Researcher: The binder covers a surface of helix, strand and loop on a PadR N-terminal domain-containing transcription regulator from Acidobacteriota.

The target sequence is: MTGRRLLGGFESLLLLAVVRLREGAYGLSIRQELLDRAHRDVASGAIYTALERLERKGFVESWLGEPTAERGGRAKRFYRVTAAGLRAFNDAQRAVQGLSTGLNMKEGKGHA

The starting nanobody is: EVQLQASGGGLVQAGGSLRLSCAASRSIPNIHNMGWYRQAPGKQRELVASINKYGNAIYPDSVKGRFAISRDNAENTVYLQMNSLKPEDTAVYYCNTLLDDNRAFWGQGTQVTVSS

Predicted complex (target, then binder):
């Protein structure tokens, strides 16, 4: 509790992408989801590095996908967010919301 | 080439138990997940259990509470304890490893037959 780091912004987006993809979250689909919905074109290496860190912390889990292996291709590793990961996401969101309360952070003219 | 050896299958009465084990024929570095899959005749191979290098296991609802996966990282061995077996659990059971770089190795299957 005390001294625990909050999820970074990218980690939070990554957890959201995994949750949205349900049972279909793997490297390529996660990358596409980040591009389509967060407008972030993130290299696969960065995604895998962050996912491994999240898995070490117990915030995501992974497993080998489809049992039918394609020759010459790597297996799909699927991910899901754990209960601890959901709590970590909610903690980070709560912190952002708490500091945002009463502030006008919207772009454009807020006088109309 | 790495070969995974699965064992422990057999014929068992409904309600009974079996313990499967699977070991690599030689050392495999950087194993992230070890898992068990099964395939009944005429069906697609399906996940039964997976455990990552941090000890976290996942199971589909069909076996949750009845099956337990565990791994011995020192011996690169994965186990599946199967309790309260049902005829629907009859299948060939395969073990696998999934490495940090997403390469996967599969073992030979072991037959599990559960009679009613």
């Amino acid at each position: 509790m005390t001294g625990r780091r909050l999820l970074g912004g990218f980690e939070s987006l990554l957890l959201l992408a995994v949750v949205r993809l349900r049972e279909g979250a793997y490297g390529l689909s996660i990358r596409q989801e980040l591009l389509d919905r967060a407008h972030r074109d993130v290299a696969s290496g960065a995604i895998y590095t962050a996912l491994e860190r999240l898995e070490r912390k117990g915030f995501v889990e992974s497993w080998l996908g489809e049992p039918t292996a394609e020759r010459g291709g790597r297996a799909k590793r699927f991910y899901r967010v754990t209960a601890a990961g959901l709590r970590a996401f909610n903690d980070a969101q709560r912190a952002v919301q708490g500091l945002s309360t009463g502030l006008n952070m919207k772009e454009g003219k807020g006088h109309a | 080439e790495v070969q995974l050896q699965a064992s422990g299958g057999g014929l068992v009465q409904a309600g009974g138990s079996l313990r499967l084990s699977c070991a690599a024929s030689r050392s495999i570095p950087n194993i992230h997940n070890m898992g068990w899959y099964r395939q009944a005749p005429g069906k697609q191979r399906e996940l039964v259990a997976s455990i990552n290098k941090y000890g976290n296991a996942i199971y589909p609802d069909s076996v949750k509470g009845r099956f337990a996966i565990s791994r011995d990282n020192a011996e690169n061995t994965v186990y599946l304890q199967m309790n309260s077996l049902k005829p629907e659990d009859t299948a060939v059971y395969y073990c696998n490893t999934l490495l940090d770089d997403n390469r996967a190795f599969w073992g030979q299957g072991t037959q599990v037959t559960v009679s009613s």

Modeller: All structures and outcomes here are predicted, not measured. Numbering runs sequentially along each chain, without an antibody scheme. Every mutation is in the binder, and each candidate is compared with the parent sequence, the best so far.

Researcher: Take Y54F, L99M and D101S together. CDR2's Tyr54 hydrogen-bonds to target Glu52 and lies against Glu55 and Arg56. In CDR3, Leu99's backbone bonds to target Arg77, and Asp101 grazes Arg74.

Modeller: This candidate ranks worse, with no reliable pose. Removing the tyrosine hydroxyl may matter, but the mutations' effects can't be separated.

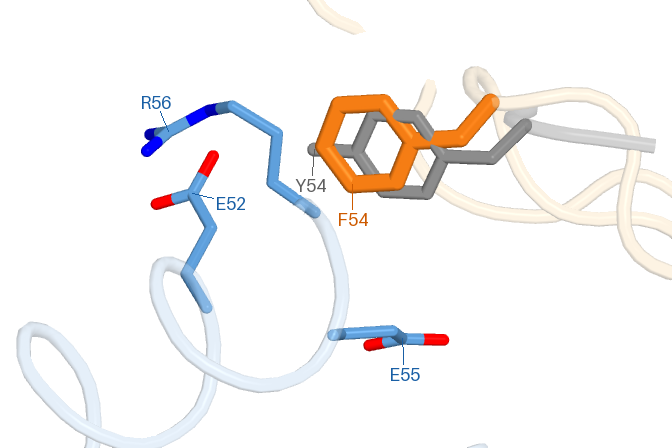
Y54F is shown near Glu52, Glu55 and Arg56, with the old side chain gray, the new orange and target residues blue. The close-ups each come from a single predicted structure, whose polar contacts are dashed; the text counts only contacts that most of the models share.

Researcher: What about Y54W, replacing that tyrosine with a larger ring?

Modeller: Predicted binding is essentially unchanged. Tryptophan rests against target Glu52, Glu55 and Arg56 without the hydroxyl's bond, and binder His32 loses its bonds to Glu52 and Arg77. The broader ring may offset those losses. The parent sequence stays.

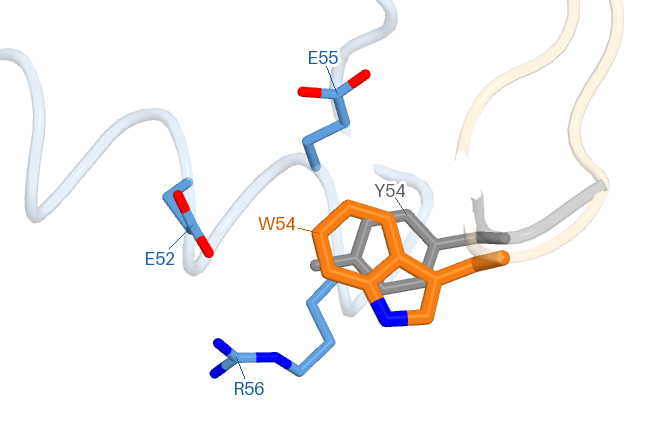
Y54W is shown with target Glu52, Glu55 and Arg56.

Researcher: Consider K53S, I58D and A104G. CDR2's Lys53 forms a salt bridge with target Glu52, and Ile58 contacts Glu61, Trp63 and Arg80. CDR3's Ala104 touches target Leu64.

Modeller: The calculation strongly disfavors the combination, and its placement is uncertain. Giving up a charge pair and nonpolar surface together is a plausible cause.

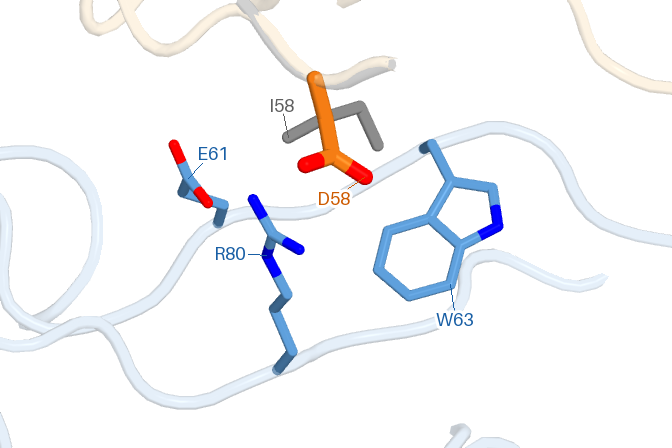
I58D is overlaid on the parent pose beside target Glu61, Trp63 and Arg80.

Researcher: And N102M? CDR3's Asn102 hydrogen-bonds to target Arg77 and pairs backbone to backbone with Ala75.

Modeller: It ranks about level and isn't kept. Methionine preserves the backbone bond and lies against target Tyr48, Arg74 and Arg77. Binder Ser50 gains contact with Trp63, but His32 loses its Arg77 bond and Tyr37 its packing against Leu64, so the changes may cancel.

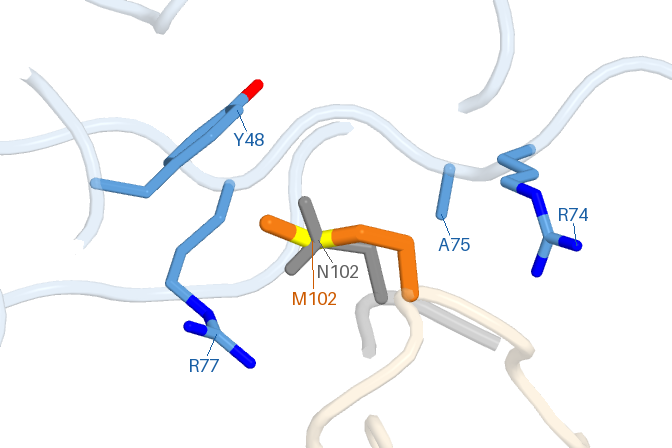
N102M is shown with target Tyr48, Arg74, Ala75 and Arg77.

Researcher: What does I58D do alone, where isoleucine meets target Glu61, Trp63 and Arg80?

Modeller: It is predicted to diminish binding, and no dependable pose emerges. Aspartate probably suffers beside the like-charged Glu61 and offers Trp63 little nonpolar surface.

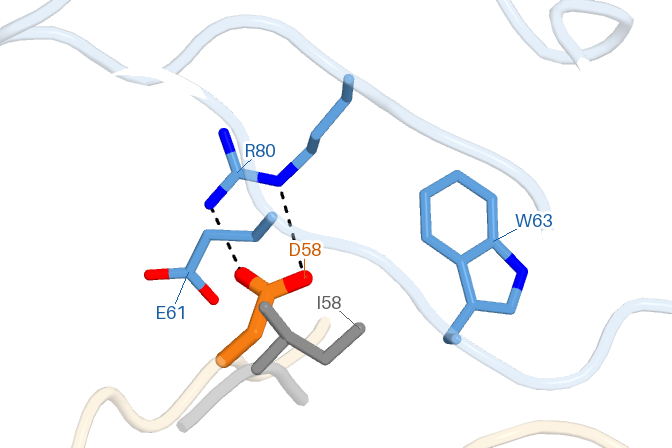
I58D is shown with target Glu61, Trp63 and Arg80.

Researcher: CDR3's Leu98 sits against target Leu64 and Arg77. How does L98V fare?

Modeller: It is expected to be a much weaker binder. The model can't place it confidently, but the shorter valine may fail to fill the space between those target residues.

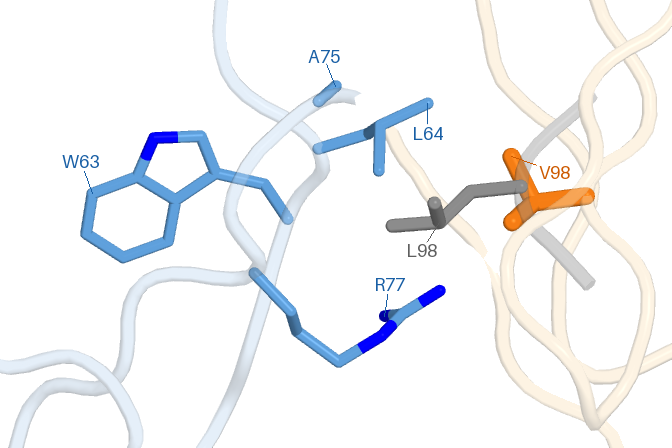
L98V is shown with target Trp63, Leu64, Ala75 and Arg77.

Researcher: What of A57S, D101Y and N102L? CDR2's Ala57 brushes target Glu61, Asp101 brushes Arg74, and Asn102 bonds to Ala75 and Arg77.

Modeller: This candidate ranks far worse, without a trustworthy pose. The contacts don't reveal which mutation is responsible.

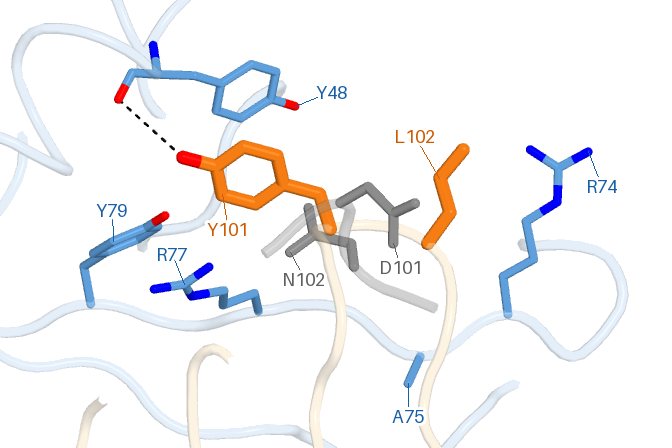
D101Y and N102L are shown with target Tyr48, Arg74, Ala75, Arg77 and Tyr79.

Researcher: How about Y54K, where tyrosine contacts target Glu52, Glu55 and Arg56?

Modeller: That is a far poorer predicted binder, with no settled pose. Despite the nearby glutamates, lysine may be repelled by Arg56, and it lacks a flat ring to lay against the helix.

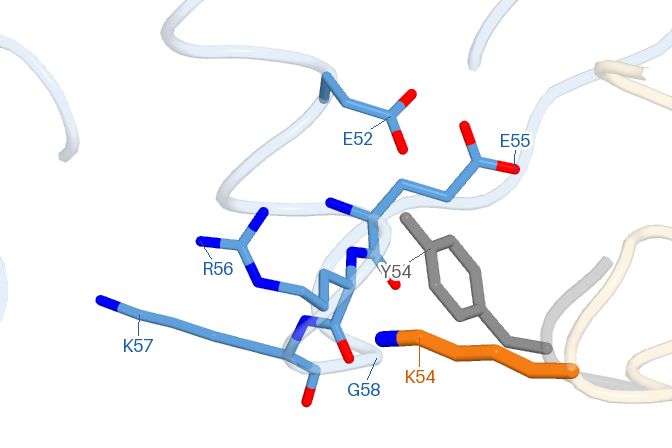
Y54K is overlaid on the parent pose near target Glu52, Glu55 and Arg56.

Researcher: And L98M, replacing the leucine against target Leu64 and Arg77?

Modeller: It is heavily disfavored by the calculation, and the pose is unresolved. Methionine is also hydrophobic, so leucine's branched shape seems to matter.

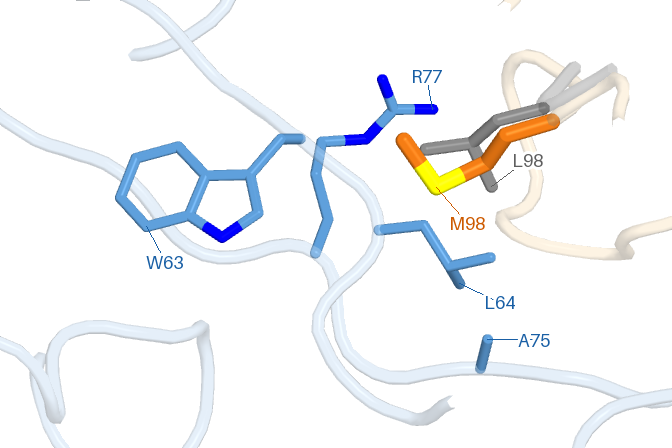
L98M is shown with target Trp63, Leu64, Ala75 and Arg77.

Researcher: Take Y54W, I58V and D100R. Tyr54 meets target Glu52, Glu55 and Arg56, Ile58 meets Glu61, Trp63 and Arg80, and CDR3's Asp100 only skims Arg77.

Modeller: Together they are predicted to boost binding, and this becomes the parent sequence. Arg100 forms a salt bridge with target Glu52, Trp54 covers the same helix residues, and Val58 retains only Glu61. Binder His32 loses its Glu52 bond. Since Y54W alone changed little, the new charge pair is a plausible explanation, though no candidate isolates it.

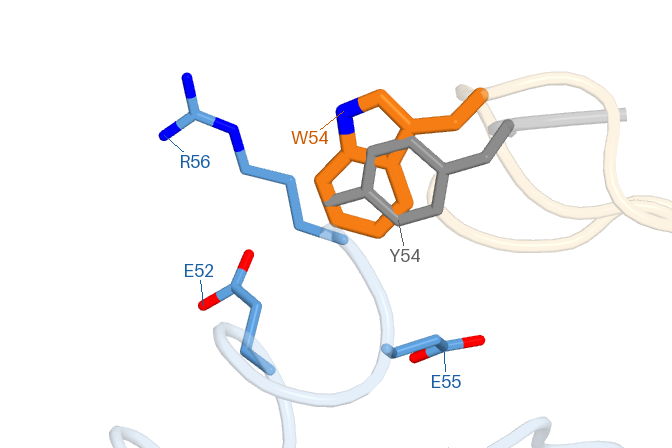
Y54W is shown with target Glu52, Glu55 and Arg56.

Researcher: What happens with A104V, where alanine touches target Leu64?

Modeller: It is a better predicted binder and is carried forward. Valine keeps the Leu64 contact, and its backbone bonds to that of target Gly72. A little more bulk may help seat CDR3 against the target loop.

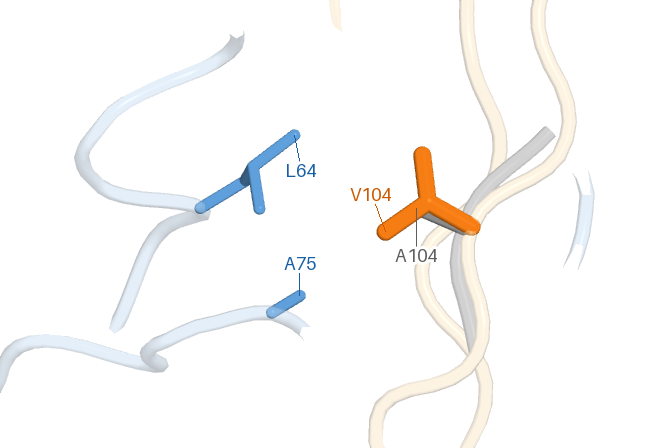
A104V is shown with target Leu64 and Ala75.

Researcher: And V104W, replacing that valine beside target Leu64 and Gly72?

Modeller: The candidate ranks worse. Tryptophan contacts target Leu64, Gly73, Arg74 and Ala75, and binder Leu98 reaches Trp63. However, the Gly72 bond and binder Lys53's salt bridge disappear, suggesting that the large ring disturbs the fit.

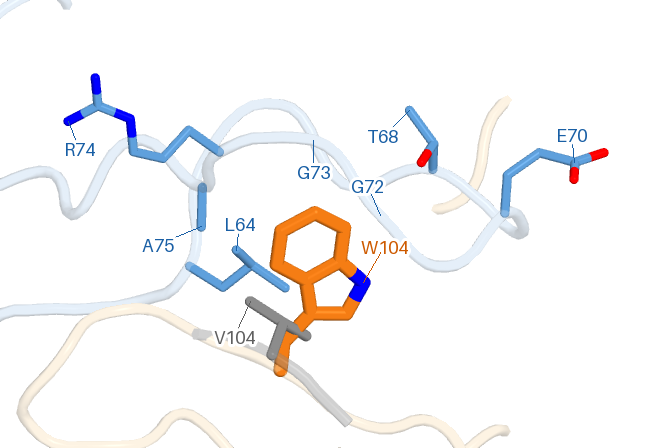
V104W is shown with target Leu64 and the loop around Gly72 to Ala75.

Researcher: Consider H32D, L99P and V104L. CDR1's His32 bonds to target Glu55 and leans on Arg77, Leu99's backbone bonds to Arg77, and Val104 meets Leu64 and Gly72.

Modeller: Expect a much weaker binder, with no convincing pose. Aspartate could repel Glu55, and proline could distort CDR3, but neither is examined alone.

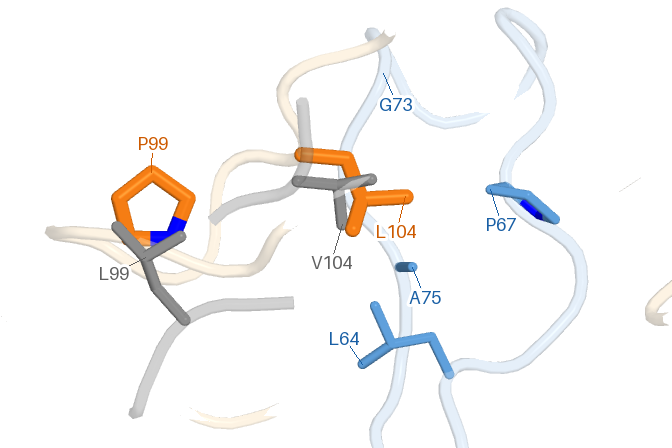
V104L and L99P are shown with target Leu64, Pro67, Gly73 and Ala75.

Researcher: In this parent sequence, Asn102 hydrogen-bonds to target Arg77. What does N102I do?

Modeller: The ranking hardly moves, so asparagine stays. Isoleucine makes only glancing contact with target Ala75 and Arg77. Binder Asn33 gains a bond to Ser62 and Ser50 meets Trp63, perhaps compensating.

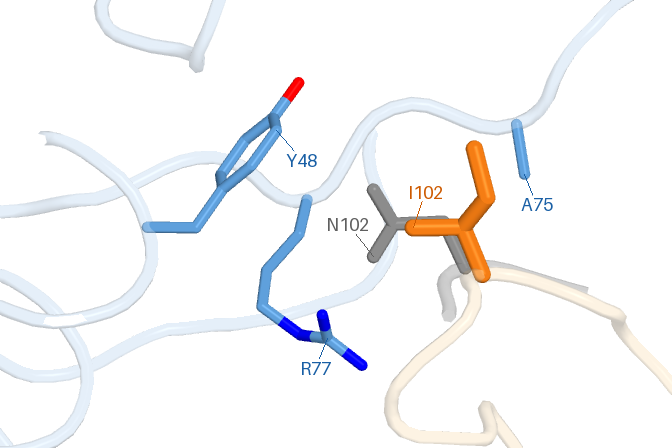
N102I is shown with target Tyr48, Ala75 and Arg77.

Researcher: And N102L alone, replacing the same partner of target Arg77?

Modeller: The calculation favors it, making it the parent sequence. Leucine rests against target Arg74 and Arg77 and pairs with Ala75's backbone. The gains at binder Asn33 and Ser50 recur, and Trp54 picks up packing against Glu52. Leucine may suit the arginines' nonpolar stems, although methionine made similar contacts in an earlier parent without benefit. The earlier triple mutation evidently masked leucine's value or offered it a different setting.

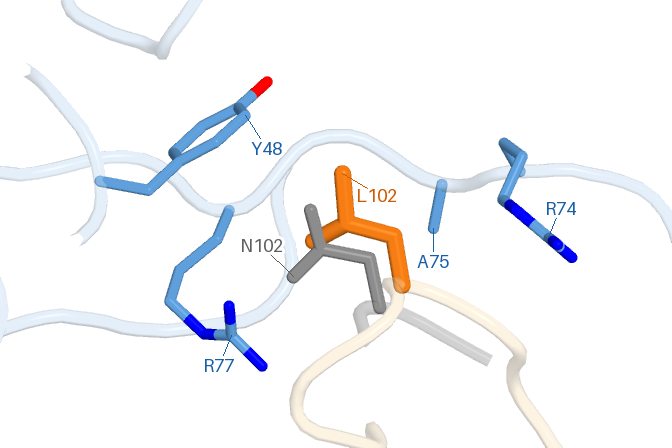
N102L is shown with target Tyr48, Arg74, Ala75 and Arg77.

Researcher: What about L98I, where leucine contacts target Leu64 and Arg77?

Modeller: It is predicted to diminish binding sharply. Isoleucine keeps Leu64 but misses Arg77. Binder Arg45 loses target Pro67, while Asn56 gains a bond to Glu55's backbone. Alongside valine and methionine, this suggests a need for leucine's particular reach and branching.

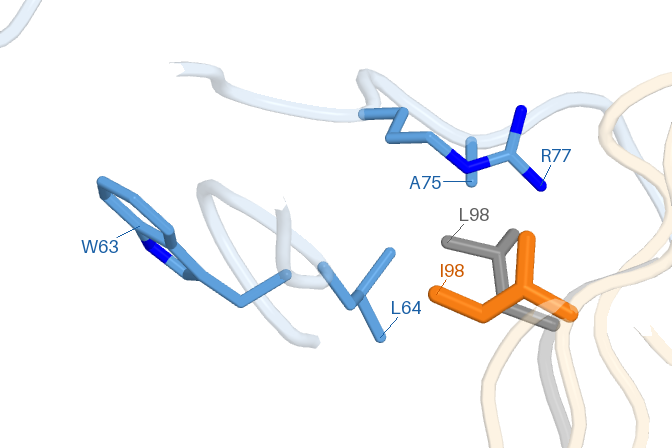
L98I is shown with target Trp63, Leu64, Ala75 and Arg77.

Researcher: And L102P? Leu102 lies against target Arg74 and Arg77 and bonds to Ala75's backbone.

Modeller: That candidate ranks far worse. The binder shifts, and proline holds no lasting target contact. Its ring restricts the backbone and removes the amide hydrogen, which probably disrupts the Ala75 pairing.

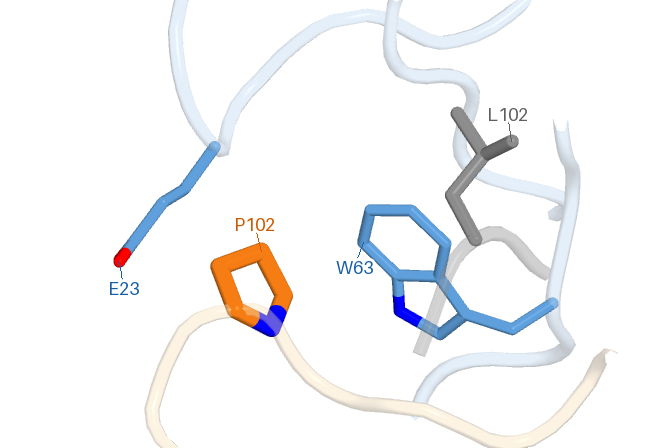
L102P is shown with target Glu23 and Trp63.

Researcher: Which design comes out best overall?

Modeller: The one carrying Y54W, I58V, D100R, N102L and A104V. It is expected to be a much stronger binder than the start, and its predicted interface is confident, although Val104's earlier contacts aren't evident there.

Its sequence is: EVQLQASGGGLVQAGGSLRLSCAASRSIPNIHNMGWYRQAPGKQRELVASINKWGNAVYPDSVKGRFAISRDNAENTVYLQMNSLKPEDTAVYYCNTLLRDLRVFWGQGTQVTVSS

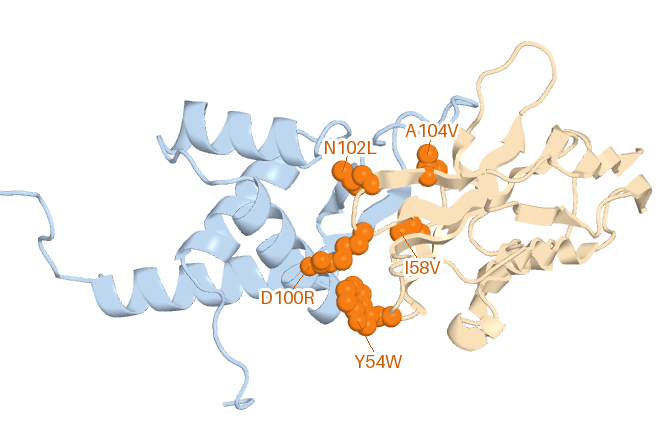
The final complex shows the target pale blue, the binder pale orange and the changed side chains as orange spheres.

Researcher: What does this target want from a binder?

Modeller: Along the target helix, the predictions favor positive Lys53 and Arg100 facing Glu52, an aromatic residue at binder position 54, and His32 and Asn52 bonding to Glu55. Across the target strand, binder Asn33 bonds to Ser62, while framework Tyr37, Arg45, Leu47 and Trp106 cover Trp63, Leu64 and Pro67.

In CDR3, they favor leucine at 98 and 102 against target Arg77, backbone bonds from 99 and 102, and a compact valine at 104. They argue against lysine at 54, aspartate at 58, proline at 102, tryptophan at 104, and even conservative replacements of Leu98.